# Side-chain chemistry at a methionine-rich site on a Pseudomonas transporter

A surface rich in methionine poses an awkward chemical problem: its side chains are greasy enough to reward burial, yet flexible enough to offer little fixed shape. The site considered here, on a transporter from Pseudomonas oryzihabitans, is built largely from β-strands and mixes methionines with histidines and charged residues. A binder has to cover the nonpolar parts without stranding the polar groups among them.

The target sequence, which may be one domain of the protein, is: MFTAVRYSLAVLLLSQFCSGFAWADVKVEDAWVRAAVPGQVATGAFMVLTADQDSQLLQAHSGVAKDVQIHEMFMQGDVMRMQQVKAITLPARQPVSLDPHGYHIMLMGLNRTISAGDKVPITLVVKDSSGREQSVEVLAPVMPLDATGIRTSEHSQQEH

The starting design, a 70-residue minibinder, is: MEEEEKKRRILFIIIQNLMLFEMSLKHELEKGEITSPEEREAVKEFLEFLEELIKALQKFYREFFRRRRR

Here is the predicted structure of the unmutated complex.
Amino acid sequence: MFTAVRYSLAVLLLSQFCSGFAWADVKVEDAWVRAAVPGQVATGAFMVLTADQDSQLLQAHSGVAKDVQIHEMFMQGDVMRMQQVKAITLPARQPVSLDPHGYHIMLMGLNRTISAGDKVPITLVVKDSSGREQSVEVLAPVMPLDATGIRTSEHSQQEH
Amino acid sequence: MEEEEKKRRILFIIIQNLMLFEMSLKHELEKGEITSPEEREAVKEFLEFLEELIKALQKFYREFFRRRRR
């Protein structure tokens, strides 16, 4: 009896917390994951994030990878560089692109082949301006290995 | 122009994937997932090679398209 009451109270509290209080809303658009060939141990995830208030993307997680990091690709002179970052600032109502040329999510220690047509679940941990952390669920389609936003019309048209 | 743009994008993707591979290997060294001293040293030597390969490909990417764009 006592144990059942404690579980019921905990479930009730969690239910009210989840349903009643969504302080930061993060819109996720154009999410995708680059396909990984058999034996490939890492790949990238990309998306556009728009937070309704100043926020930070702190972490990401996915069941397809042992570890997930946030990385930045940038040009230092003419040289491409890549480094891990602690967080990505999401200014209020400003779209922030995570793309192959800038910030992106790196899925490391892949536990399966990531094939085009699959969908990869990713959980984003976002901290809002009040210091509250929330999880944002993303289901990212897997795109072909050569995807960078490539226009696809030219391949079949250039066979002349 | 369109063929050169496609080749440029493909080479960029190749370079990016090699950089992801490099970062993944560095991560494994940092986490201690490669514990044998001999394997750790071999991975470090391979990382040096991989970094030089990436630099060479980046140089080719830059100079190849610059010469082609006259």
């Amino acid at each position: 009896m006592f144990t059942a009451v404690r579980y019921s109270l905990a479930v009730l509290l969690l239910s009210q917390f989840c349903s009643g209080f969504a302080w930061a809303d993060v819109k996720v658009e154009d999410a995708w994951v680059r396909a990984a060939v058999p034996g490939q141990v890492a790949t990238g995830a990309f998306m556009v994030l728009t937070a309704d208030q100043d926020s930070q993307l702190l972490q990401a997680h996915s069941g397809v990878a042992k570890d997930v990091q946030i990385h930045e690709m940038f040009m230092q002179g003419d040289v491409m560089r890549m480094q891990q970052v602690k967080a990505i600032t999401l200014p209020a109502r400003q779209p922030v692109s995570l793309d192959p040329h800038g910030y992106h999510i790196m899925l490391m220690g892949l536990n399966r082949t990531i094939s085009a047509g699959d969908k990869v679940p990713i959980t984003l941990v976002v901290k809002d301006s009040s210091g509250r952390e929330q999880s944002v669920e993303v289901l990212a389609p897997v795109m072909p290995l050569d995807a960078t936003g490539i226009r696809t019309s030219e391949h079949s048209q250039q066979e002349h | 122009m369109e063929e050169e743009e496609k080749k440029r994008r493909i080479l960029f993707i190749i370079i990016q994937n090699l950089m992801l591979f490099e970062m993944s290997l560095k991560h494994e060294l940092e986490k201690g997932e490669i514990t044998s001293p001999e394997e750790r040293e071999a991975v470090k030597e391979f990382l040096e090679f991989l970094e030089e390969l990436i630099k060479a490909l980046q140089k080719f990417y830059r100079e190849f398209f610059r010469r082609r764009r006259r």

Every structure and outcome described here is computed, and none has been measured in a laboratory.

At the start, the binder's first helix lays Phe12, Ile15, Gln16, Met19, Leu20 and Met23 across the target, mainly against Met73, Met80, Met82 and Met106. From its second helix, Gln58 and Tyr61 meet the target's Met80, and Arg62 meets Asp78. Each trial mutates the binder and is compared with the baseline, the best design up to that point.

## Trial 1: F12L + Q16L + L20F + Q58M

The combination F12L + Q16L + L20F + Q58M is a poorer predicted binder than the starting design. The variant cannot be placed reliably on the target, so only the old contacts are informative. Binder Gln16 hydrogen-bonds to the target's Arg34 and the backbone of Pro100, and binder Gln58 to the backbone of Met80. Leucine and methionine side chains cannot make these bonds, which may explain the loss, although the smaller residue at 12 and the larger one at 20 could also contribute.

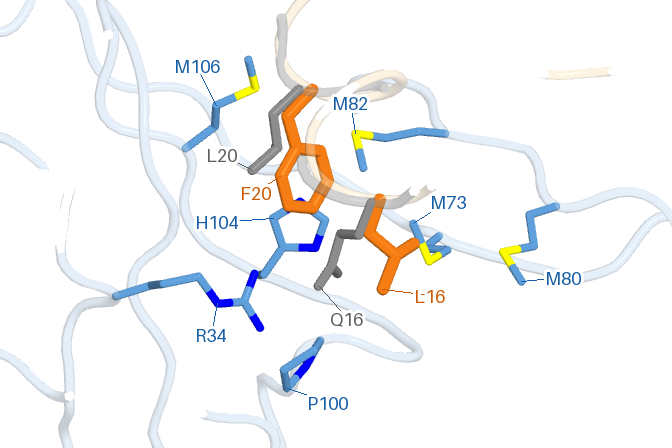
L20F and Q16L, laid onto the starting design's pose, with old side chains in gray, new ones in orange and target residues such as Arg34, Met82 and Pro100 in blue. These views use one predicted model apiece and draw its polar contacts as dashes; the text counts only contacts that most of the models share.

## Trial 2: M23T + Q58I + R62Y

With M23T + Q58I + R62Y, predicted binding is reduced, and the binder's position is again uncertain. Threonine is shorter and more polar than Met23, which rests against the target's His71 and Met82, while tyrosine removes a positive charge beside the target's Asp78. Isoleucine at 58 gives up the bond to the Met80 backbone. That loss is shared with trial 1, making it a suspect, though neither trial isolates it.

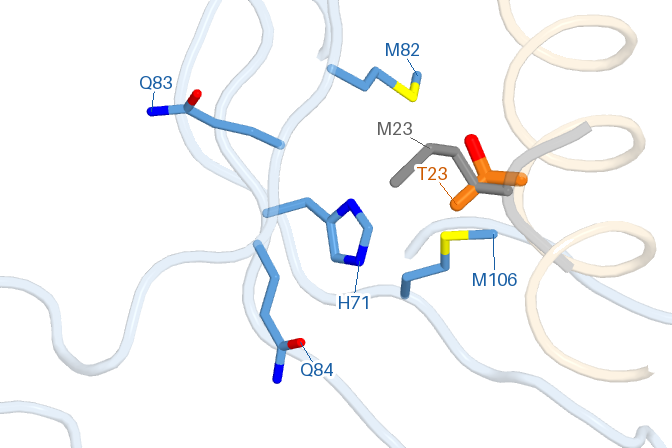
M23T beside the target's His71, Met82 and Met106.

## Trial 3: K31R

K31R leaves predicted binding essentially unchanged. Lys31, in the first helix, has no persistent partner, and arginine only grazes the target's Lys66 and Asp67. The mutation is not kept.

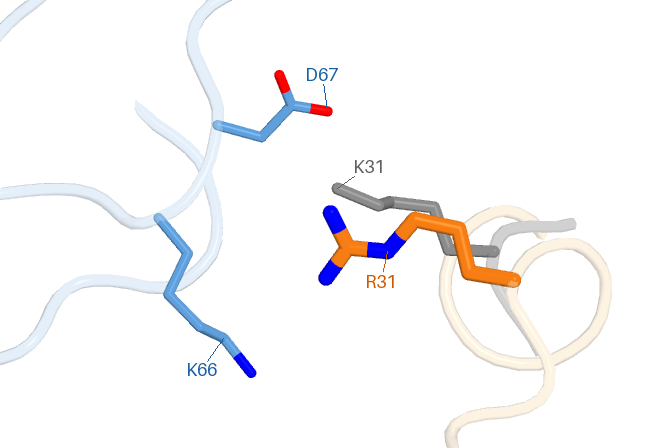
K31R with the target's Lys66 and Asp67.

## Trial 4: R62N

R62N is computed to be neutral. Where arginine lies against the target's Asp78, asparagine hydrogen-bonds to its backbone, and the binder's Arg66 forms a salt bridge with it. The neighboring arginine may compensate for the lost charge. The baseline retains Arg62.

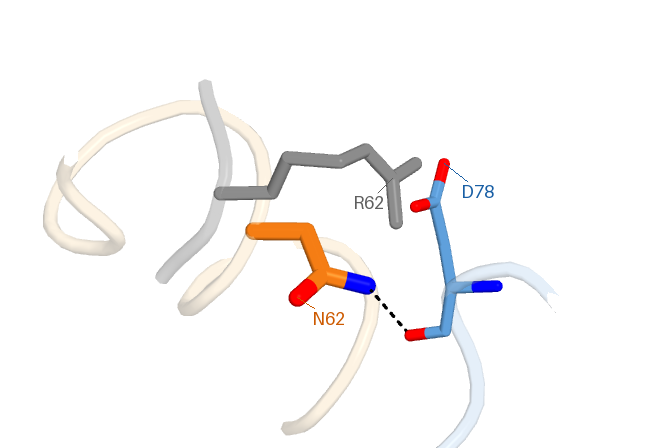
R62N next to the target's Asp78.

## Trial 5: L47I

Predicted affinity holds steady with L47I. Neither isomer at this second-helix position makes lasting contact with the target, and leucine stays.

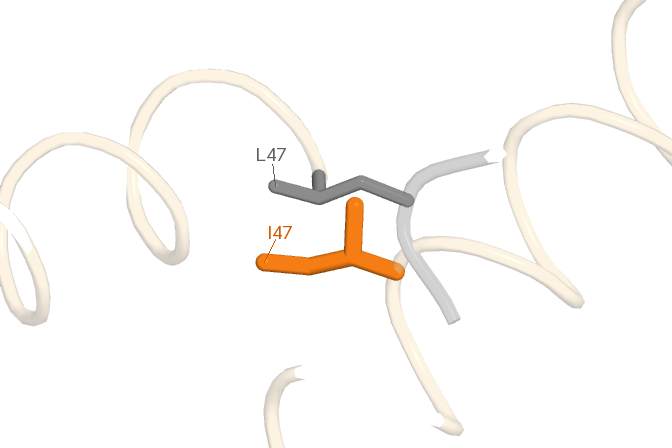
L47I, with no target residue close enough to be drawn.

## Trial 6: F12M

F12M is expected neither to help nor to hurt. The ring of Phe12 touches the target's Met73, Met80, Pro100 and His101, whereas methionine keeps only Met80, and binder Tyr61 loses its own contact with Met80. The contacts do not explain why this thinner packing costs so little. Phe12 remains.

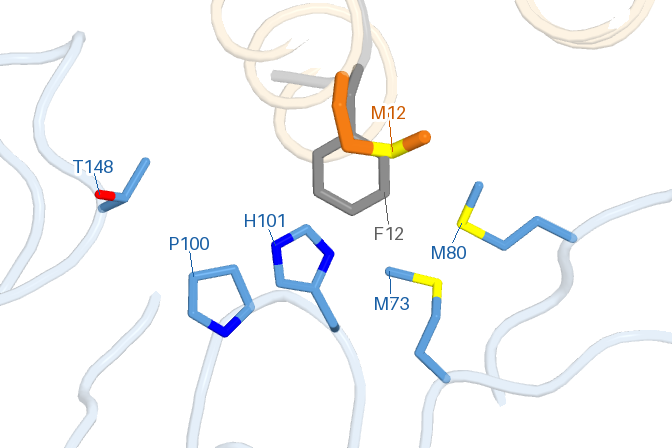
F12M among the target's Met73, Met80, Pro100 and His101.

## Trial 7: K6P + Q16R + L20K + R62T

K6P + Q16R + L20K + R62T is computed to be unfavorable, and no dependable binding arrangement emerges. Arginine at 16 would bring a positive charge toward the target's Arg34, and lysine at 20 would put another where leucine covers Thr43, Met82 and Met106. Proline could disturb the first helix, although Lys6 has no regular target contact, and threonine shortens the residue beside Asp78. The responsibility cannot be divided among them.

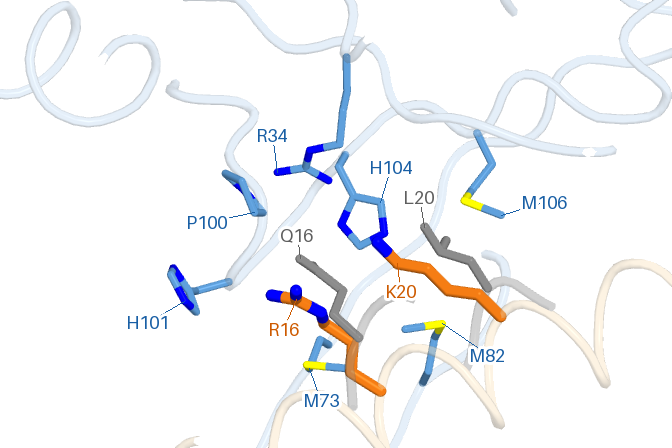
Q16R and L20K near the target's Arg34, Met82, His104 and Met106.

## Trial 8: E33Y

E33Y makes no appreciable difference to predicted binding. Glu33, in the binder's loop, forms a salt bridge with the target's Lys66, which tyrosine merely brushes. The bridge seems to be worth little in this design, and the baseline stands.

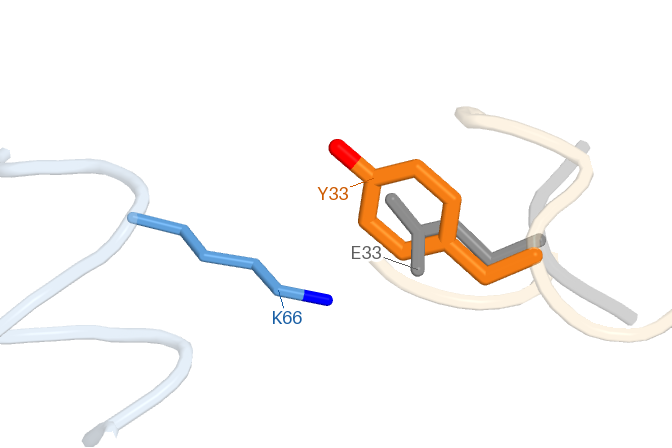
E33Y beside the target's Lys66.

## Trial 9: L20R

L20R is about level with the baseline in predicted binding. The result is doubtful, because the variant has no well-defined position on the target. It therefore does not show that arginine can take over leucine's packing against the target's Thr43, Met82 and Met106, and it is set aside.

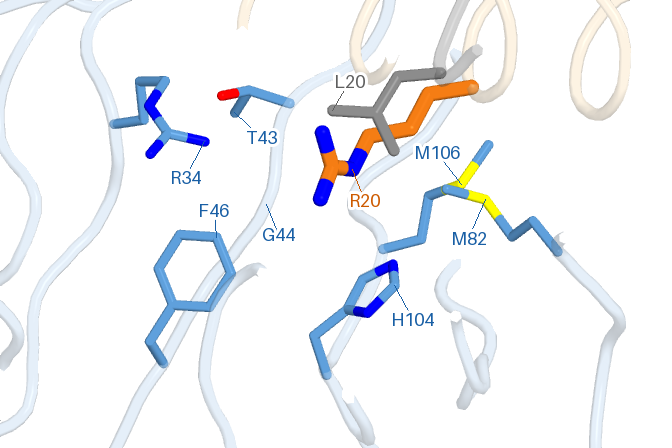
L20R with the target's Thr43, Phe46, Met82 and Met106.

## Trial 10: L20W

With L20W, predicted affinity rises sharply. Tryptophan keeps leucine's contacts with the target's Thr43, Met82 and Met106, extends to Gly44, Phe46 and His104, and hydrogen-bonds to His104. Binder Asn17 also gains a hydrogen bond to the target's Gln40.

Because the mutation is made alone, the credit is its own. Leucine apparently leaves part of this patch uncovered. The broad, rigid indole can lie over the space beside glycine and give the flexible methionines a firm surface, while its NH suits the histidine. L20W enters the baseline.

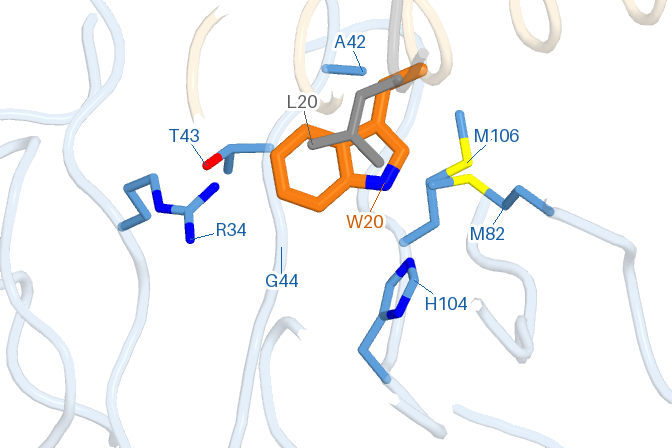
L20W against the target's Thr43, Gly44, Met82, His104 and Met106.

## Trial 11: I13T + F21Q + M23I + R62T

Predicted binding is improved by I13T + F21Q + M23I + R62T. Phe21 simply rests on the target's Val41, whereas Gln21 lies against Gln40 and hydrogen-bonds to the backbone of Val41 and Ala42, a sensible use of an amide beside exposed peptide groups. Ile23 keeps the contacts that methionine makes with His71 and Met106 in this baseline, and adds Met82. Thr13 stays on the target's Arg34 but leaves Leu145 and Asp146, and Thr62 adds a bond to the Asp78 backbone.

Nearby, binder Ser24 now meets Met108 and bonds to the backbone of Gly109, and binder Leu25 takes over the packing on Val41, while binder His27 loses a bond to Gln69. The gain plausibly reflects better seating of the first helix, but it belongs to the group. All four mutations are carried forward.

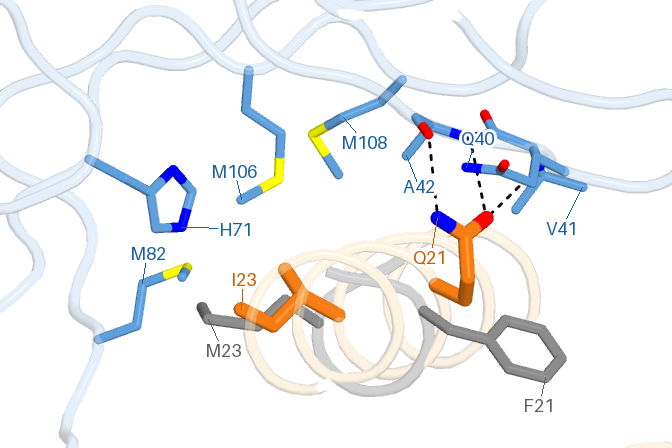
M23I and F21Q with the target's Gln40, Val41, Ala42, His71, Met82 and Met106.

## Trial 12: R9E + E33Y + Y61R

R9E + E33Y + Y61R yields a better predicted binder. Arg9 hardly reaches the target's Thr148, but Glu9 packs against both Thr148 and His101 and hydrogen-bonds to the histidine. In this baseline, binder Glu33 sits near the like charge of the target's Asp67. Tyrosine removes that pairing, bonds to Asp67 and lies against Lys66, which gains a salt bridge with binder Glu28. Arg61 preserves tyrosine's contact with Met80 and bonds to the Asp78 backbone, as Thr62 ceases to do so.

Better matching of polar groups around the rim is a likely explanation. E33Y is neutral in trial 8, so either its value depends on the altered surroundings or the other mutations supply the gain. All three join the baseline.

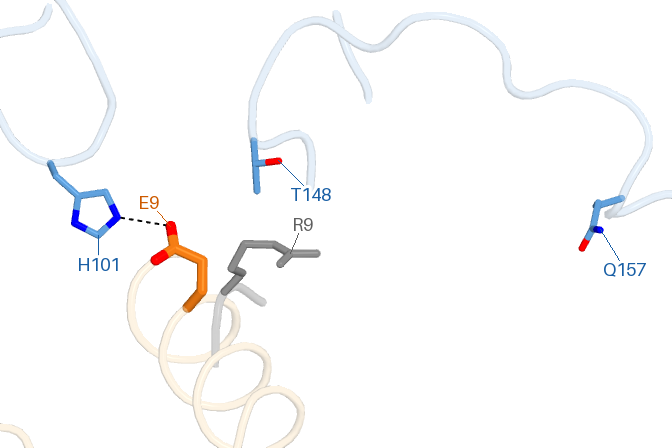
R9E near the target's His101 and Thr148.

## Trial 13: F65L

Predicted binding is unchanged by F65L. Neither side chain at this loop position engages the target consistently, and phenylalanine is retained.

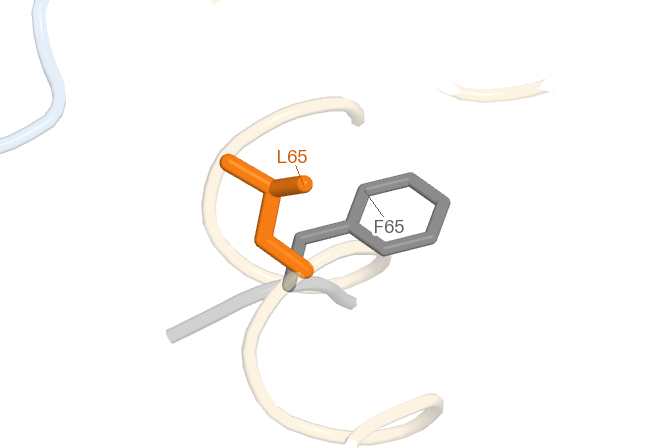
F65L, with no target residue within drawing range.

## Trial 14: T13I + W20F + S24A + T62I

T13I + W20F + S24A + T62I is computed to perform about as well as the baseline. Phe20 still covers the target's Thr43, Gly44, Met82, His104 and Met106, but loses the His104 hydrogen bond and tryptophan's contacts with Arg34 and Phe46. Ala24 keeps Met108 without the bond to Gly109. The isoleucines at 13 and 62 retain contact with Arg34 and Asp78, respectively, and binder Glu28 loses its bridge to Lys66.

Unless the mutations offset one another, these polar contacts are dispensable here, and aromatic coverage may be the main contribution of position 20. The result also cautions against blaming phenylalanine for trial 1. The baseline is kept.

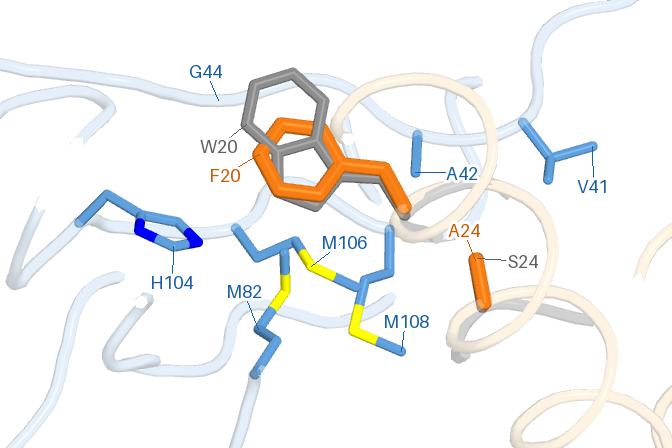
W20F and S24A with the target's Gly44, Met82, His104, Met106 and Met108.

## Trial 15: H27N

H27N has little effect on predicted affinity. Asparagine preserves histidine's hydrogen bond to the target's Asp67 and its contact with Met108, though it packs less against Asp67. Binder Ser24 gains a bond to the Val41 backbone and binder Lys31 a salt bridge with Asp67, while binder Met19 leaves Met73. Either polar side chain seems adequate, and His27 stays.

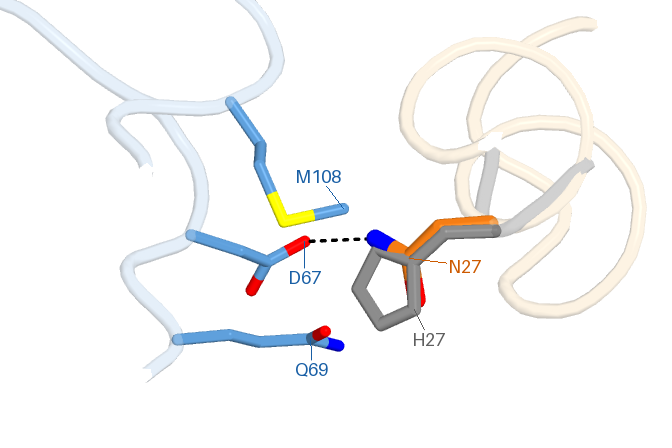
H27N beside the target's Asp67, Gln69 and Met108.

## Trial 16: L25Y + E30K + F65L

Under L25Y + E30K + F65L, predicted binding neither rises nor falls noticeably. Tyr25 touches the target's Val41 just as leucine does, and position 30 has no stable partner with either charge. Leu65 now meets the target's Asp78, while binder Gln16 loses its packing against Pro100. None of the mutations is adopted.

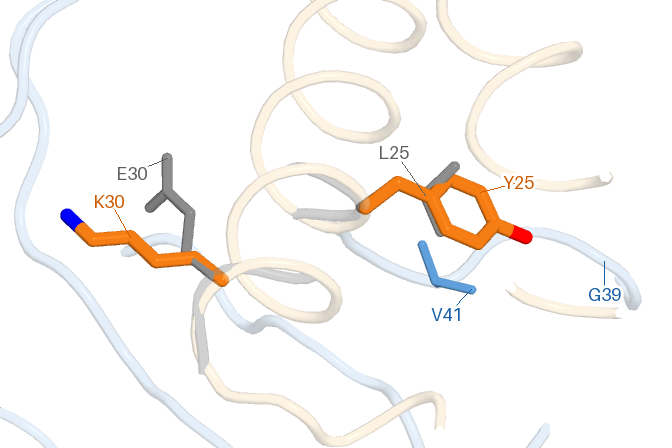
L25Y and E30K, with the target's Gly39 and Val41.

## Trial 17: E41K

E41K is neutral for predicted binding. This second-helix position makes no sustained target contact before or after the charge reversal, and glutamate remains.

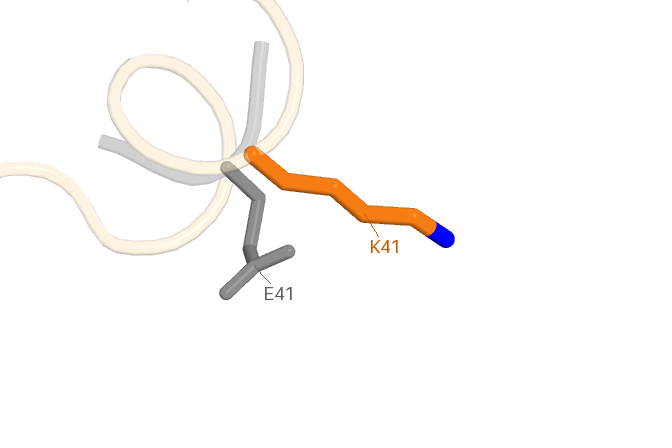
E41K, with no target residue near enough to show.

## The resulting design

The best design is that of trial 12, which carries R9E + I13T + L20W + F21Q + M23I + E33Y + Y61R + R62T. It is a far better predicted binder than the starting design, and its interface is modelled with confidence.

Its sequence is: MEEEEKKREILFTIIQNLMWQEISLKHELEKGYITSPEEREAVKEFLEFLEELIKALQKFRTEFFRRRRR

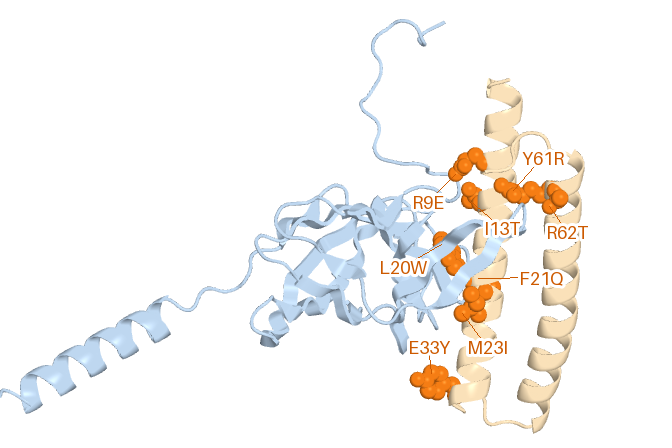
The whole final complex, with the target in pale blue, the binder in pale orange and side chains that differ from the start as orange spheres.

## What the target wants from a binder

The predictions favor a helix with a nonpolar face across the methionines and a large aromatic residue at binder position 20, over the target's Gly44, Met82, His104 and Met106. Tryptophan has the clearest support, although phenylalanine is tolerated in the later background. Phe12, Ile15 and Met19 cover the Met73 and Met80 region, and Ile23 covers His71, Met82 and Met106.

Around this core, the favored design uses side chains that hydrogen-bond: Gln16 to the target's Arg34 and Pro100 backbone, Gln21 to the backbone of Val41 and Ala42, and Gln58 to that of Met80. At the rim, Glu9 pairs with His101, His27 and Tyr33 with Asp67, and Arg61 with the Asp78 backbone. These assignments rest mostly on contacts and grouped mutations, so they are less certain.

The predictions argue for caution in replacing Gln16 or Gln58, since every variant that does so fares worse, albeit alongside other mutations. Positive charge at position 20 never gives a reliable complex, and an acid beside the target's Asp67 is probably best avoided. The substitutions tried at binder positions 30, 31, 41, 47 and 65, on or beyond the edge of the interface, offer no predicted gain.